# Fitting antibody loops to a SnoaL-like domain

A surface that mixes aromatic rings, very small residues and carboxylates poses a chemical problem: a binder has to cover the oily parts without leaving polar groups buried and unpaired. This site on a SnoaL-like domain-containing protein presented that mixture to an antibody Fv. All structures and binding effects described here were computed, and would need testing at the bench.

Target sequence: MPGLDIREIVRAANDRWNAAFNSGDAAAVAALYTSDGTVLPPDHAVVKGTAAIADFWAGFISAGVKDHDIELLDAQDGGDMAYSSGKWWATGLGEDGKALRFEGTIVTIFRRQPDGSWKTCLHTWN

Starting Fv: VH: EVQLVQSGAEVKKPGESLKISCKGSGYTFTKYGIGWVRQMPGKGLEWMGDISPKMGVTYYSEKFKVQVTISADKSISTAYLQWSSLKASDTAMYYCARNGLLSGSKFDYWGQGTLVTVSS VL: DIVMTQTPLSLSVTPGQPASISCRSSQSLVPWWGFNTLHWYLQKPGQSPQLLIYEISKRYEGVPDRFSGSGSGTDFTLKISRVEAEDVGVYYCMQHTLFSGTFGQGTKVEIK

Predicted complex (target, then binder):
Amino acid sequence: MPGLDIREIVRAANDRWNAAFNSGDAAAVAALYTSDGTVLPPDHAVVKGTAAIADFWAGFISAGVKDHDIELLDAQDGGDMAYSSGKWWATGLGEDGKALRFEGTIVTIFRRQPDGSWKTCLHTWN
Amino acid sequence: EVQLVQSGAEVKKPGESLKISCKGSGYTFTKYGIGWVRQMPGKGLEWMGDISPKMGVTYYSEKFKVQVTISADKSISTAYLQWSSLKASDTAMYYCARNGLLSGSKFDYWGQGTLVTVSS
Amino acid sequence: DIVMTQTPLSLSVTPGQPASISCRSSQSLVPWWGFNTLHWYLQKPGQSPQLLIYEISKRYEGVPDRFSGSGSGTDFTLKISRVEAEDVGVYYCMQHTLFSGTFGQGTKVEIK
Repeated sequence: MPGLDIREIVRAANDRWNAAFNSGDAAAVAALYTSDGTVLPPDHAVVKGTAAIADFWAGFISAGVKDHDIELLDAQDGGDMAYSSGKWWATGLGEDGKALRFEGTIVTIFRRQPDGSWKTCLHTWN
Repeated sequence: EVQLVQSGAEVKKPGESLKISCKGSGYTFTKYGIGWVRQMPGKGLEWMGDISPKMGVTYYSEKFKVQVTISADKSISTAYLQWSSLKASDTAMYYCARNGLLSGSKFDYWGQGTLVTVSS
Repeated sequence: DIVMTQTPLSLSVTPGQPASISCRSSQSLVPWWGFNTLHWYLQKPGQSPQLLIYEISKRYEGVPDRFSGSGSGTDFTLKISRVEAEDVGVYYCMQHTLFSGTFGQGTKVEIK
């Protein structure tokens, strides 16, 4: 990818993920993963494949999680693969309309596709 | 006042279909989930599944996943539990309960129960 | 699937005496989005279940302070400091997340 460093590539990937999630489009979120993509949530069984990933994120969207964002901490280029770490946060509405805030740390592994695009192949957070 | 009101008792024969209802009132229906809980005569509570009504996303106990369908109509604040073909072993009390979702999954309000009797 | 195991399955208690119910999970219960996933319910005779204790130790609104919950990891306890006649019924622990839930077998509490 001439002209872009890996931090800008990862930032753009995070921006696409945030936009898809915050628009409430679980299918668009799932489309950002490889066909064999894997999500490792802290308190859920492993989620593998884009169909299962769409269903997984639809659960959070339907429960009212919104305003998801990521602060990028580190990004490393490994050729056809890259990894990153960051801090994430999101909001939602709790009981009596009180705002809820969720936050933690995230690790994402990306794989470069034949068309030069980057997709998530492994995604975990706490 | 939060209330969950369930449809009335049912007496059915094996092979018949059935859809029972749970209507929520006194709160914003789409901010909370609805769970279904089975209690067979003389037995304990069994979680069947939860639905998040905003998008209709449903999670089932593995035991019940192919046996029932959980659904909701958010326009009338109602959740449903449905069988396509009842068996005698489906005879039980069925409760709906409100799930806190983002405030933590817990059943803070319960319906009165719907007794389903399936006999030949 | 997580299995929840309660002991004892039955208690007969003299009024005014304490009672203690144990709940053990087959796996350590990890907080879900910062919320503990272990709750206690009471089903009084002829009634729907009611929430008693949520997130291990938090009393639900209206629950008397003679009820307390504790525990961590795989081992959880509900205590009634002084059992009263209105406390009879079946007590259930439950682990419950956005994606799954499991009740214990229940503990029947009776008055002698």

Numbering runs sequentially along each chain, with antibody residues marked heavy or light. Each mutant was built on, and compared with, the best design so far, called the baseline.

## Heavy Lys31Phe and heavy Leu102Phe

Heavy Lys31 in CDR-H1 lay against target Leu93, while heavy Leu102 in CDR-H3 touched target Ala63, Gly64, Val65 and Phe102. With phenylalanine at both positions, the mutant ranked far worse. No reliable bound structure emerged, so neither ring could be singled out.

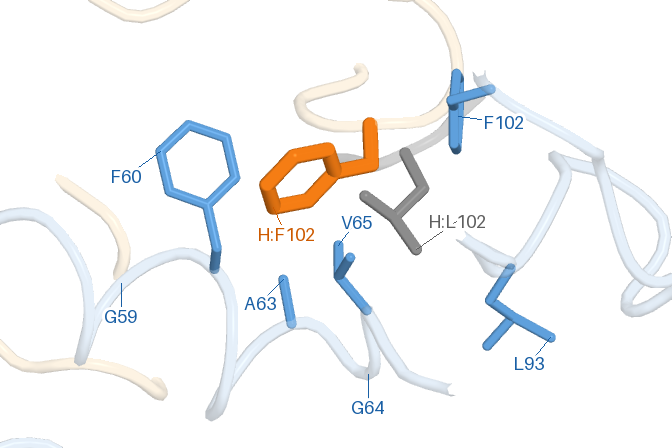
Heavy Leu102Phe, with the old side chain gray, the new one orange, and target residues including Ala63, Val65 and Phe102 blue. Here and below, any dashes link polar atoms that lie close in one sampled model; a bond that most other predictions lack is treated as absent in the text.

## Heavy Ser52Tyr and heavy Leu102Trp

Heavy Ser52 in CDR-H2 hydrogen-bonded to target Ser62, and heavy Leu102 covered the patch around target Val65. Replacing them with tyrosine and tryptophan was predicted to be harmful. The binding geometry was uncertain, although crowding by either large ring was plausible.

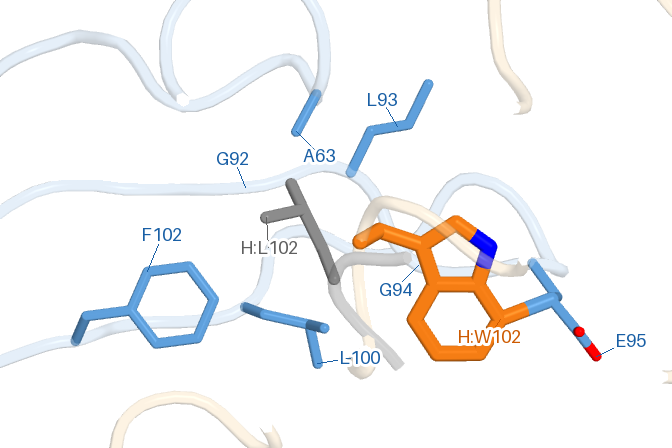
Heavy Leu102Trp with target Ala63, Leu93, Glu95, Leu100 and Phe102.

## Heavy Gly100His and light Trp32Phe

Heavy Gly100 in CDR-H3 had no consistent target contact. Light Trp32 in CDR-L1 hydrogen-bonded to target Asp43 and rested against it and target Phe60. With histidine and phenylalanine in their places, the mutant ranked better and became the baseline.

Heavy His100 hydrogen-bonded to target Glu95, and heavy Asp108 no longer sat close to that like charge. Light Phe32 kept the packing but lost the hydrogen bond. A better environment for the glutamate may have explained the gain, though this pair alone could not assign credit.

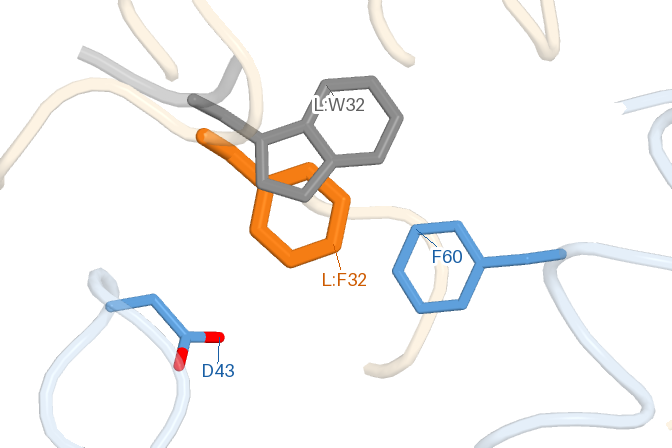
Light Trp32Phe with target Asp43 and Phe60.

## Heavy Lys54Ser and heavy Tyr59Glu

In CDR-H2, heavy Lys54 only grazed target Ser62, whereas heavy Tyr59 hydrogen-bonded to the backbone of target Asp55 and Gly59. Predicted affinity fell steeply with serine and glutamate there. The complex could not be modelled confidently, but removing a positive charge and adding a negative one near target Asp55 may have been unfavorable.

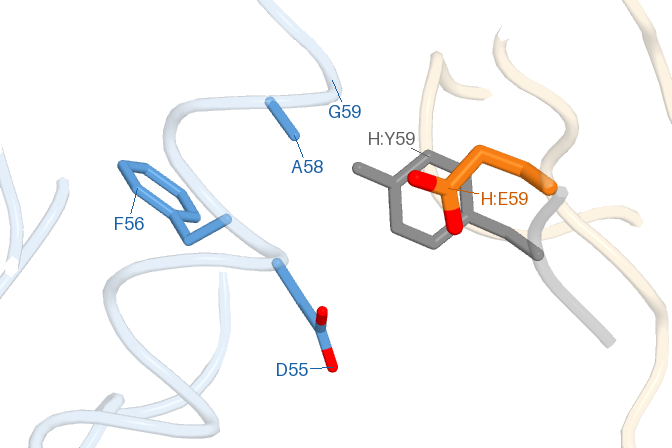
Heavy Tyr59Glu with target Asp55, Phe56, Ala58 and Gly59.

## Heavy Val57Ala and heavy Leu101Val

Heavy Val57 touched target Ala58 and Ser62, and heavy Leu101 touched target Ala63. Shortening both gave a mutant far inferior by the score. Its placement was unresolved; perhaps one or both side chains no longer reached these small helical residues.

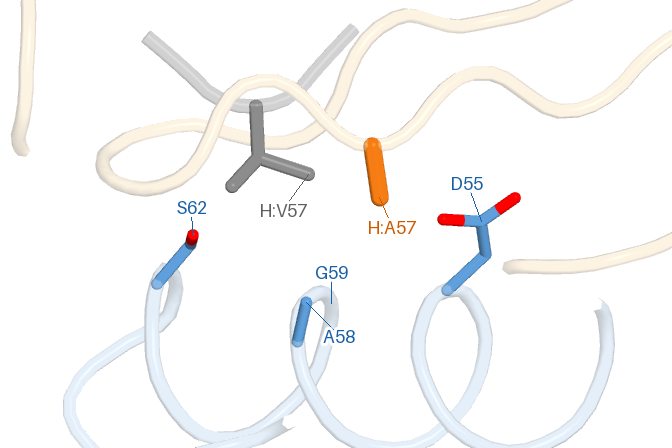
Heavy Val57Ala with target Asp55, Ala58, Gly59 and Ser62.

## Heavy Tyr32Ala

Heavy Tyr32 in CDR-H1 leaned on target Glu95. Trimming it to alanine was expected to hurt greatly, and left no dependable model of the complex. This single change suggested that the tyrosine mattered, either by meeting the glutamate or by supporting neighboring loops.

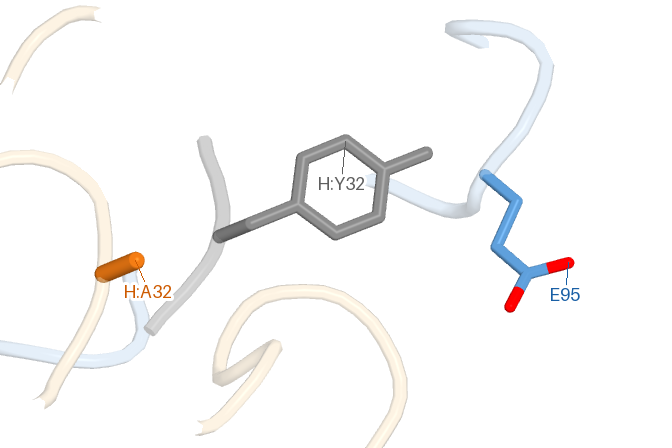
Heavy Tyr32Ala with target Glu95.

## Heavy Gly33Phe

Heavy Gly33 made no steady contact with the target. With phenylalanine there, predicted affinity rose, and the change was carried forward.

The ring settled against target Gly59 and Ser62. Nearby contacts shifted, with heavy Met55 reaching target Ala58 and heavy Val57 trading target Ser62 for Asp55. A glycine leaves a helix's backbone exposed, and the ring probably helped by covering that flat spot.

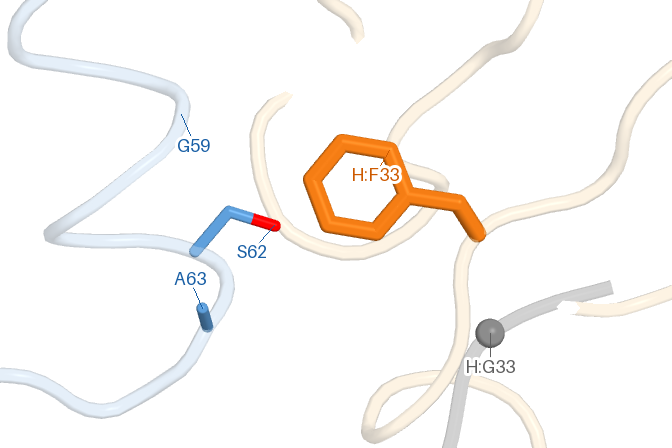
Heavy Gly33Phe with target Gly59, Ser62 and Ala63.

## Heavy Ser103Arg and light Leu98Asn

Heavy Ser103 sat against target Glu95, and light Leu98 in CDR-L3 against target Gly59 and Phe60. The arginine and asparagine mutant ranked far worse, with no trustworthy bound arrangement. Arginine can pair with glutamate, but its bulk, or a polar amide on a hydrophobic patch, may have outweighed any attraction.

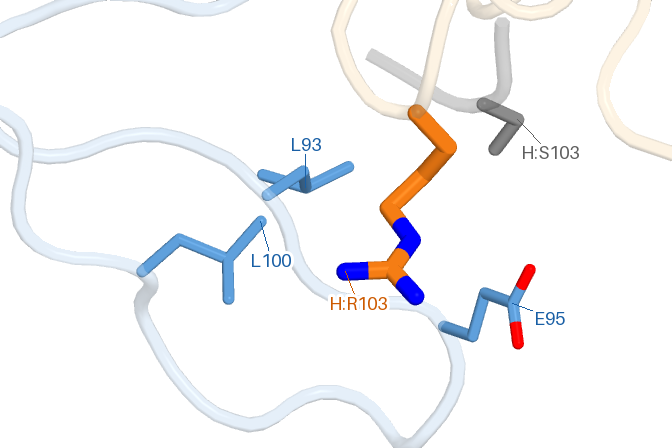
Heavy Ser103Arg with target Leu93, Glu95 and Leu100.

## Light Phe99Leu

Light Phe99 in CDR-L3 contacted target Phe56. The leucine mutant was superior by the score and became the baseline. Leucine kept the same partner, while light Val30 lost its packing against target Asp43. These contacts did not explain the gain.

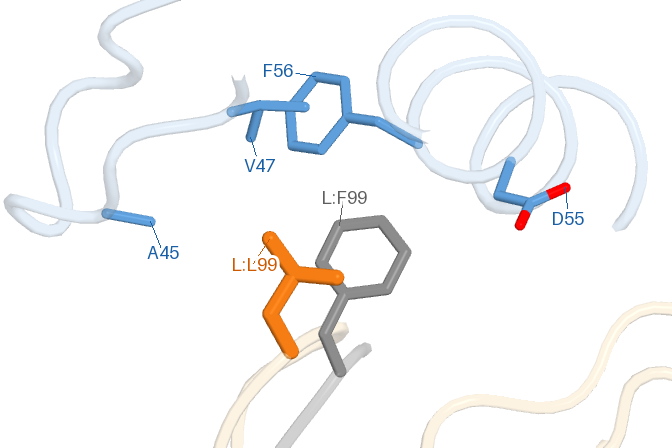
Light Phe99Leu with target Ala45, Val47, Asp55 and Phe56.

## Heavy Tyr59Leu

Heavy Tyr59 lay against target Asp55 and hydrogen-bonded to the backbone of target Asp55 and Gly59. Leucine was predicted to be very harmful. It made neither bond and scarcely reached the aspartate, suggesting that the position needed tyrosine's length and hydroxyl. The earlier glutamate also lacked both.

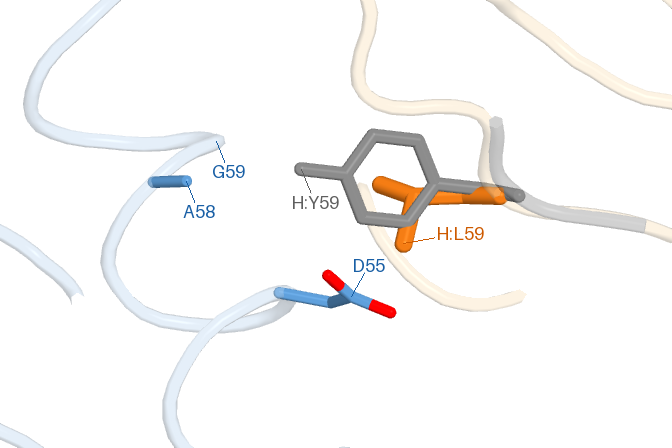
Heavy Tyr59Leu with target Asp55, Ala58 and Gly59.

## Light Leu98Ile

Light Leu98 now spanned target Phe56, Gly59 and Phe60. Its isomer, isoleucine, ranked worse. The same partners remained, although heavy Met55 lost contact with target Ile61. Branching closer to the backbone may have altered the fit against the helix.

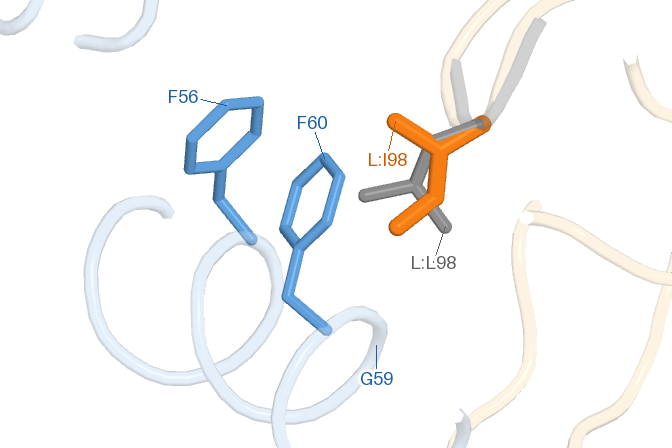
Light Leu98Ile with target Phe56, Gly59 and Phe60.

## Heavy Met55Ser

Heavy Met55 stretched across target Ala58, Ile61 and Ser62. Predicted affinity fell sharply on changing it to serine. No convincing complex was available to inspect, but a short polar side chain probably could not replace methionine's flexible hydrophobic cover.

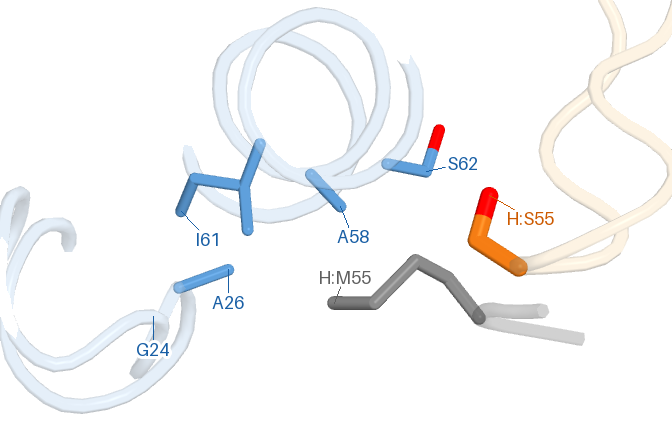
Heavy Met55Ser with target Gly24, Ala26, Ala58, Ile61 and Ser62.

## Light Gln27Tyr and light Leu98Thr

Light Gln27 in CDR-L1 brushed target His44, while light Leu98 covered target Phe56, Gly59 and Phe60. The tyrosine and threonine mutant was far inferior by the score.

Light Tyr27 packed against target His44, and light Thr97 gained a hydrogen bond to target Asp43, but light Thr98 only skimmed target Phe60. Lost helix packing was the likelier cause, consistent with the other replacements of light Leu98, although the threonine was never tested alone.

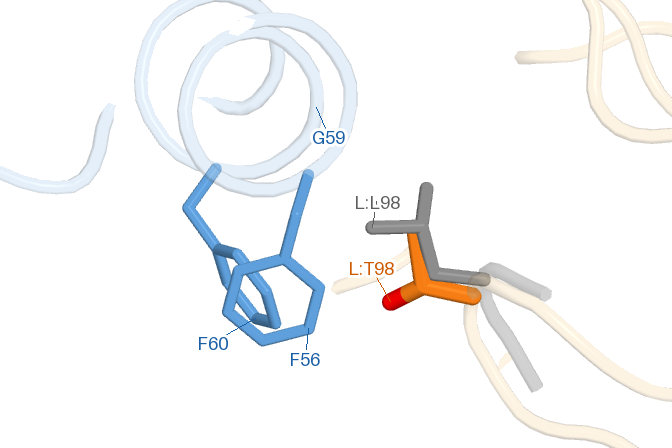
Light Leu98Thr with target Phe56, Gly59 and Phe60.

## Light Val30Ile

Light Val30 made only glancing contact with target Pro42, Asp43 and His44. Isoleucine was predicted to be harmless but no real help, so the baseline kept valine. The longer side chain rested on target His44, apparently adding little at this edge of the site.

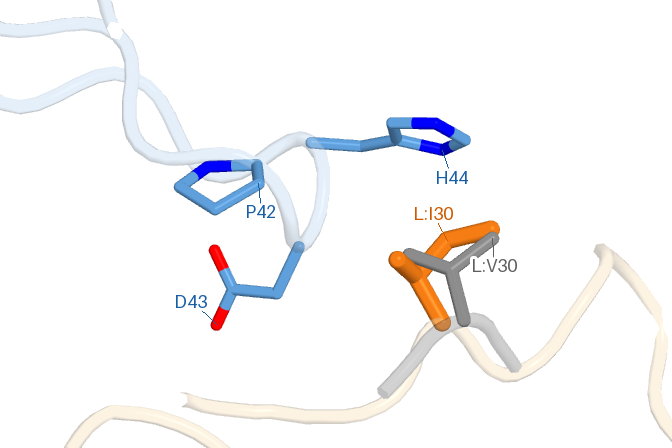
Light Val30Ile with target Pro42, Asp43 and His44.

## Heavy His100Gly

Heavy His100 packed against target Glu95 in the baseline. Restoring the starting glycine was expected to hurt badly. That contact vanished, and a new hydrogen bond from light Gln27 to target His44 did not compensate. The reversal isolated the histidine's value, which probably came from meeting the glutamate or from steadying CDR-H3.

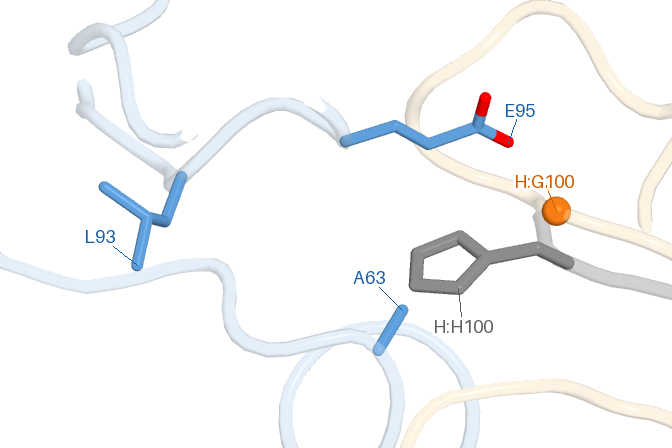
Heavy His100Gly with target Ala63, Leu93 and Glu95.

## Heavy Ser52Leu

Heavy Ser52 still hydrogen-bonded to target Ser62. The leucine mutant ranked far worse. Leucine touched target Gly59 and Ser62 without the bond, while heavy Phe33, Lys54 and Met55 each lost packing against the helix. As the earlier tyrosine mutant had hinted, this position seemed to have room only for something small.

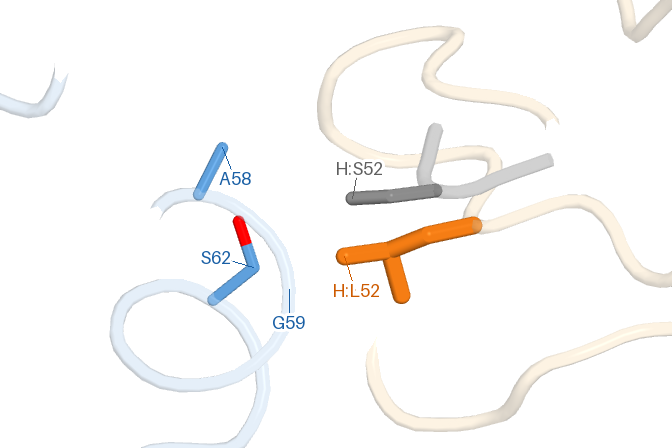
Heavy Ser52Leu with target Ala58, Gly59 and Ser62.

## What this target asked of a binder

The best design carried heavy Gly33Phe, heavy Gly100His, light Trp32Phe and light Phe99Leu. It ranked far better than the start, with a confidently modelled interface, though the separate effect of light Trp32Phe remained unknown.

Final Fv: VH: EVQLVQSGAEVKKPGESLKISCKGSGYTFTKYFIGWVRQMPGKGLEWMGDISPKMGVTYYSEKFKVQVTISADKSISTAYLQWSSLKASDTAMYYCARNHLLSGSKFDYWGQGTLVTVSS VL: DIVMTQTPLSLSVTPGQPASISCRSSQSLVPFWGFNTLHWYLQKPGQSPQLLIYEISKRYEGVPDRFSGSGSGTDFTLKISRVEAEDVGVYYCMQHTLLSGTFGQGTKVEIK

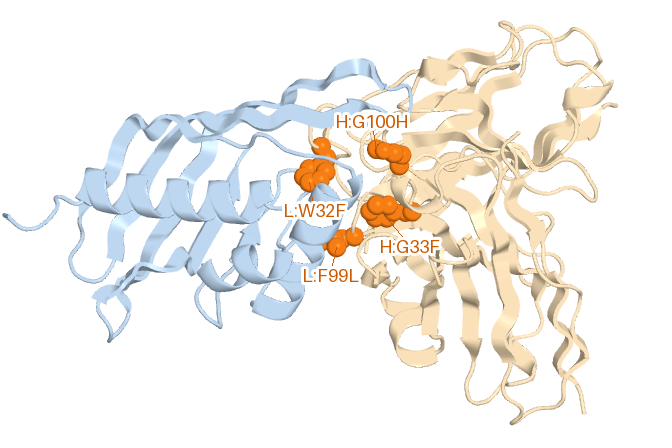
The final complex, with the target pale blue, the binder pale orange and side chains differing from the start as orange spheres.

Along the target helix from Asp55 to Ala63, the predictions favored closely fitted hydrophobic side chains: a ring at heavy 33, methionine at heavy 55, and leucines at light 98 and 99. They also favored two hydrogen-bonding residues there, the small heavy Ser52 and the long heavy Tyr59.

Around target Glu95, they favored the polar rings of heavy Tyr32 and His100, joined in the final model by a hydrogen bond from heavy Ser103 and a salt bridge from heavy Lys106. Heavy Leu102 and light Trp33 covered the hydrophobic patch at target Val65 and Phe102.

The predictions argued against bulk at heavy 52, smaller side chains at heavy 32, 55, 59 or 100, and altered branching or added polarity at light 98. Extra contact near target His44 offered little computed benefit and did not make up for lost packing on the helix.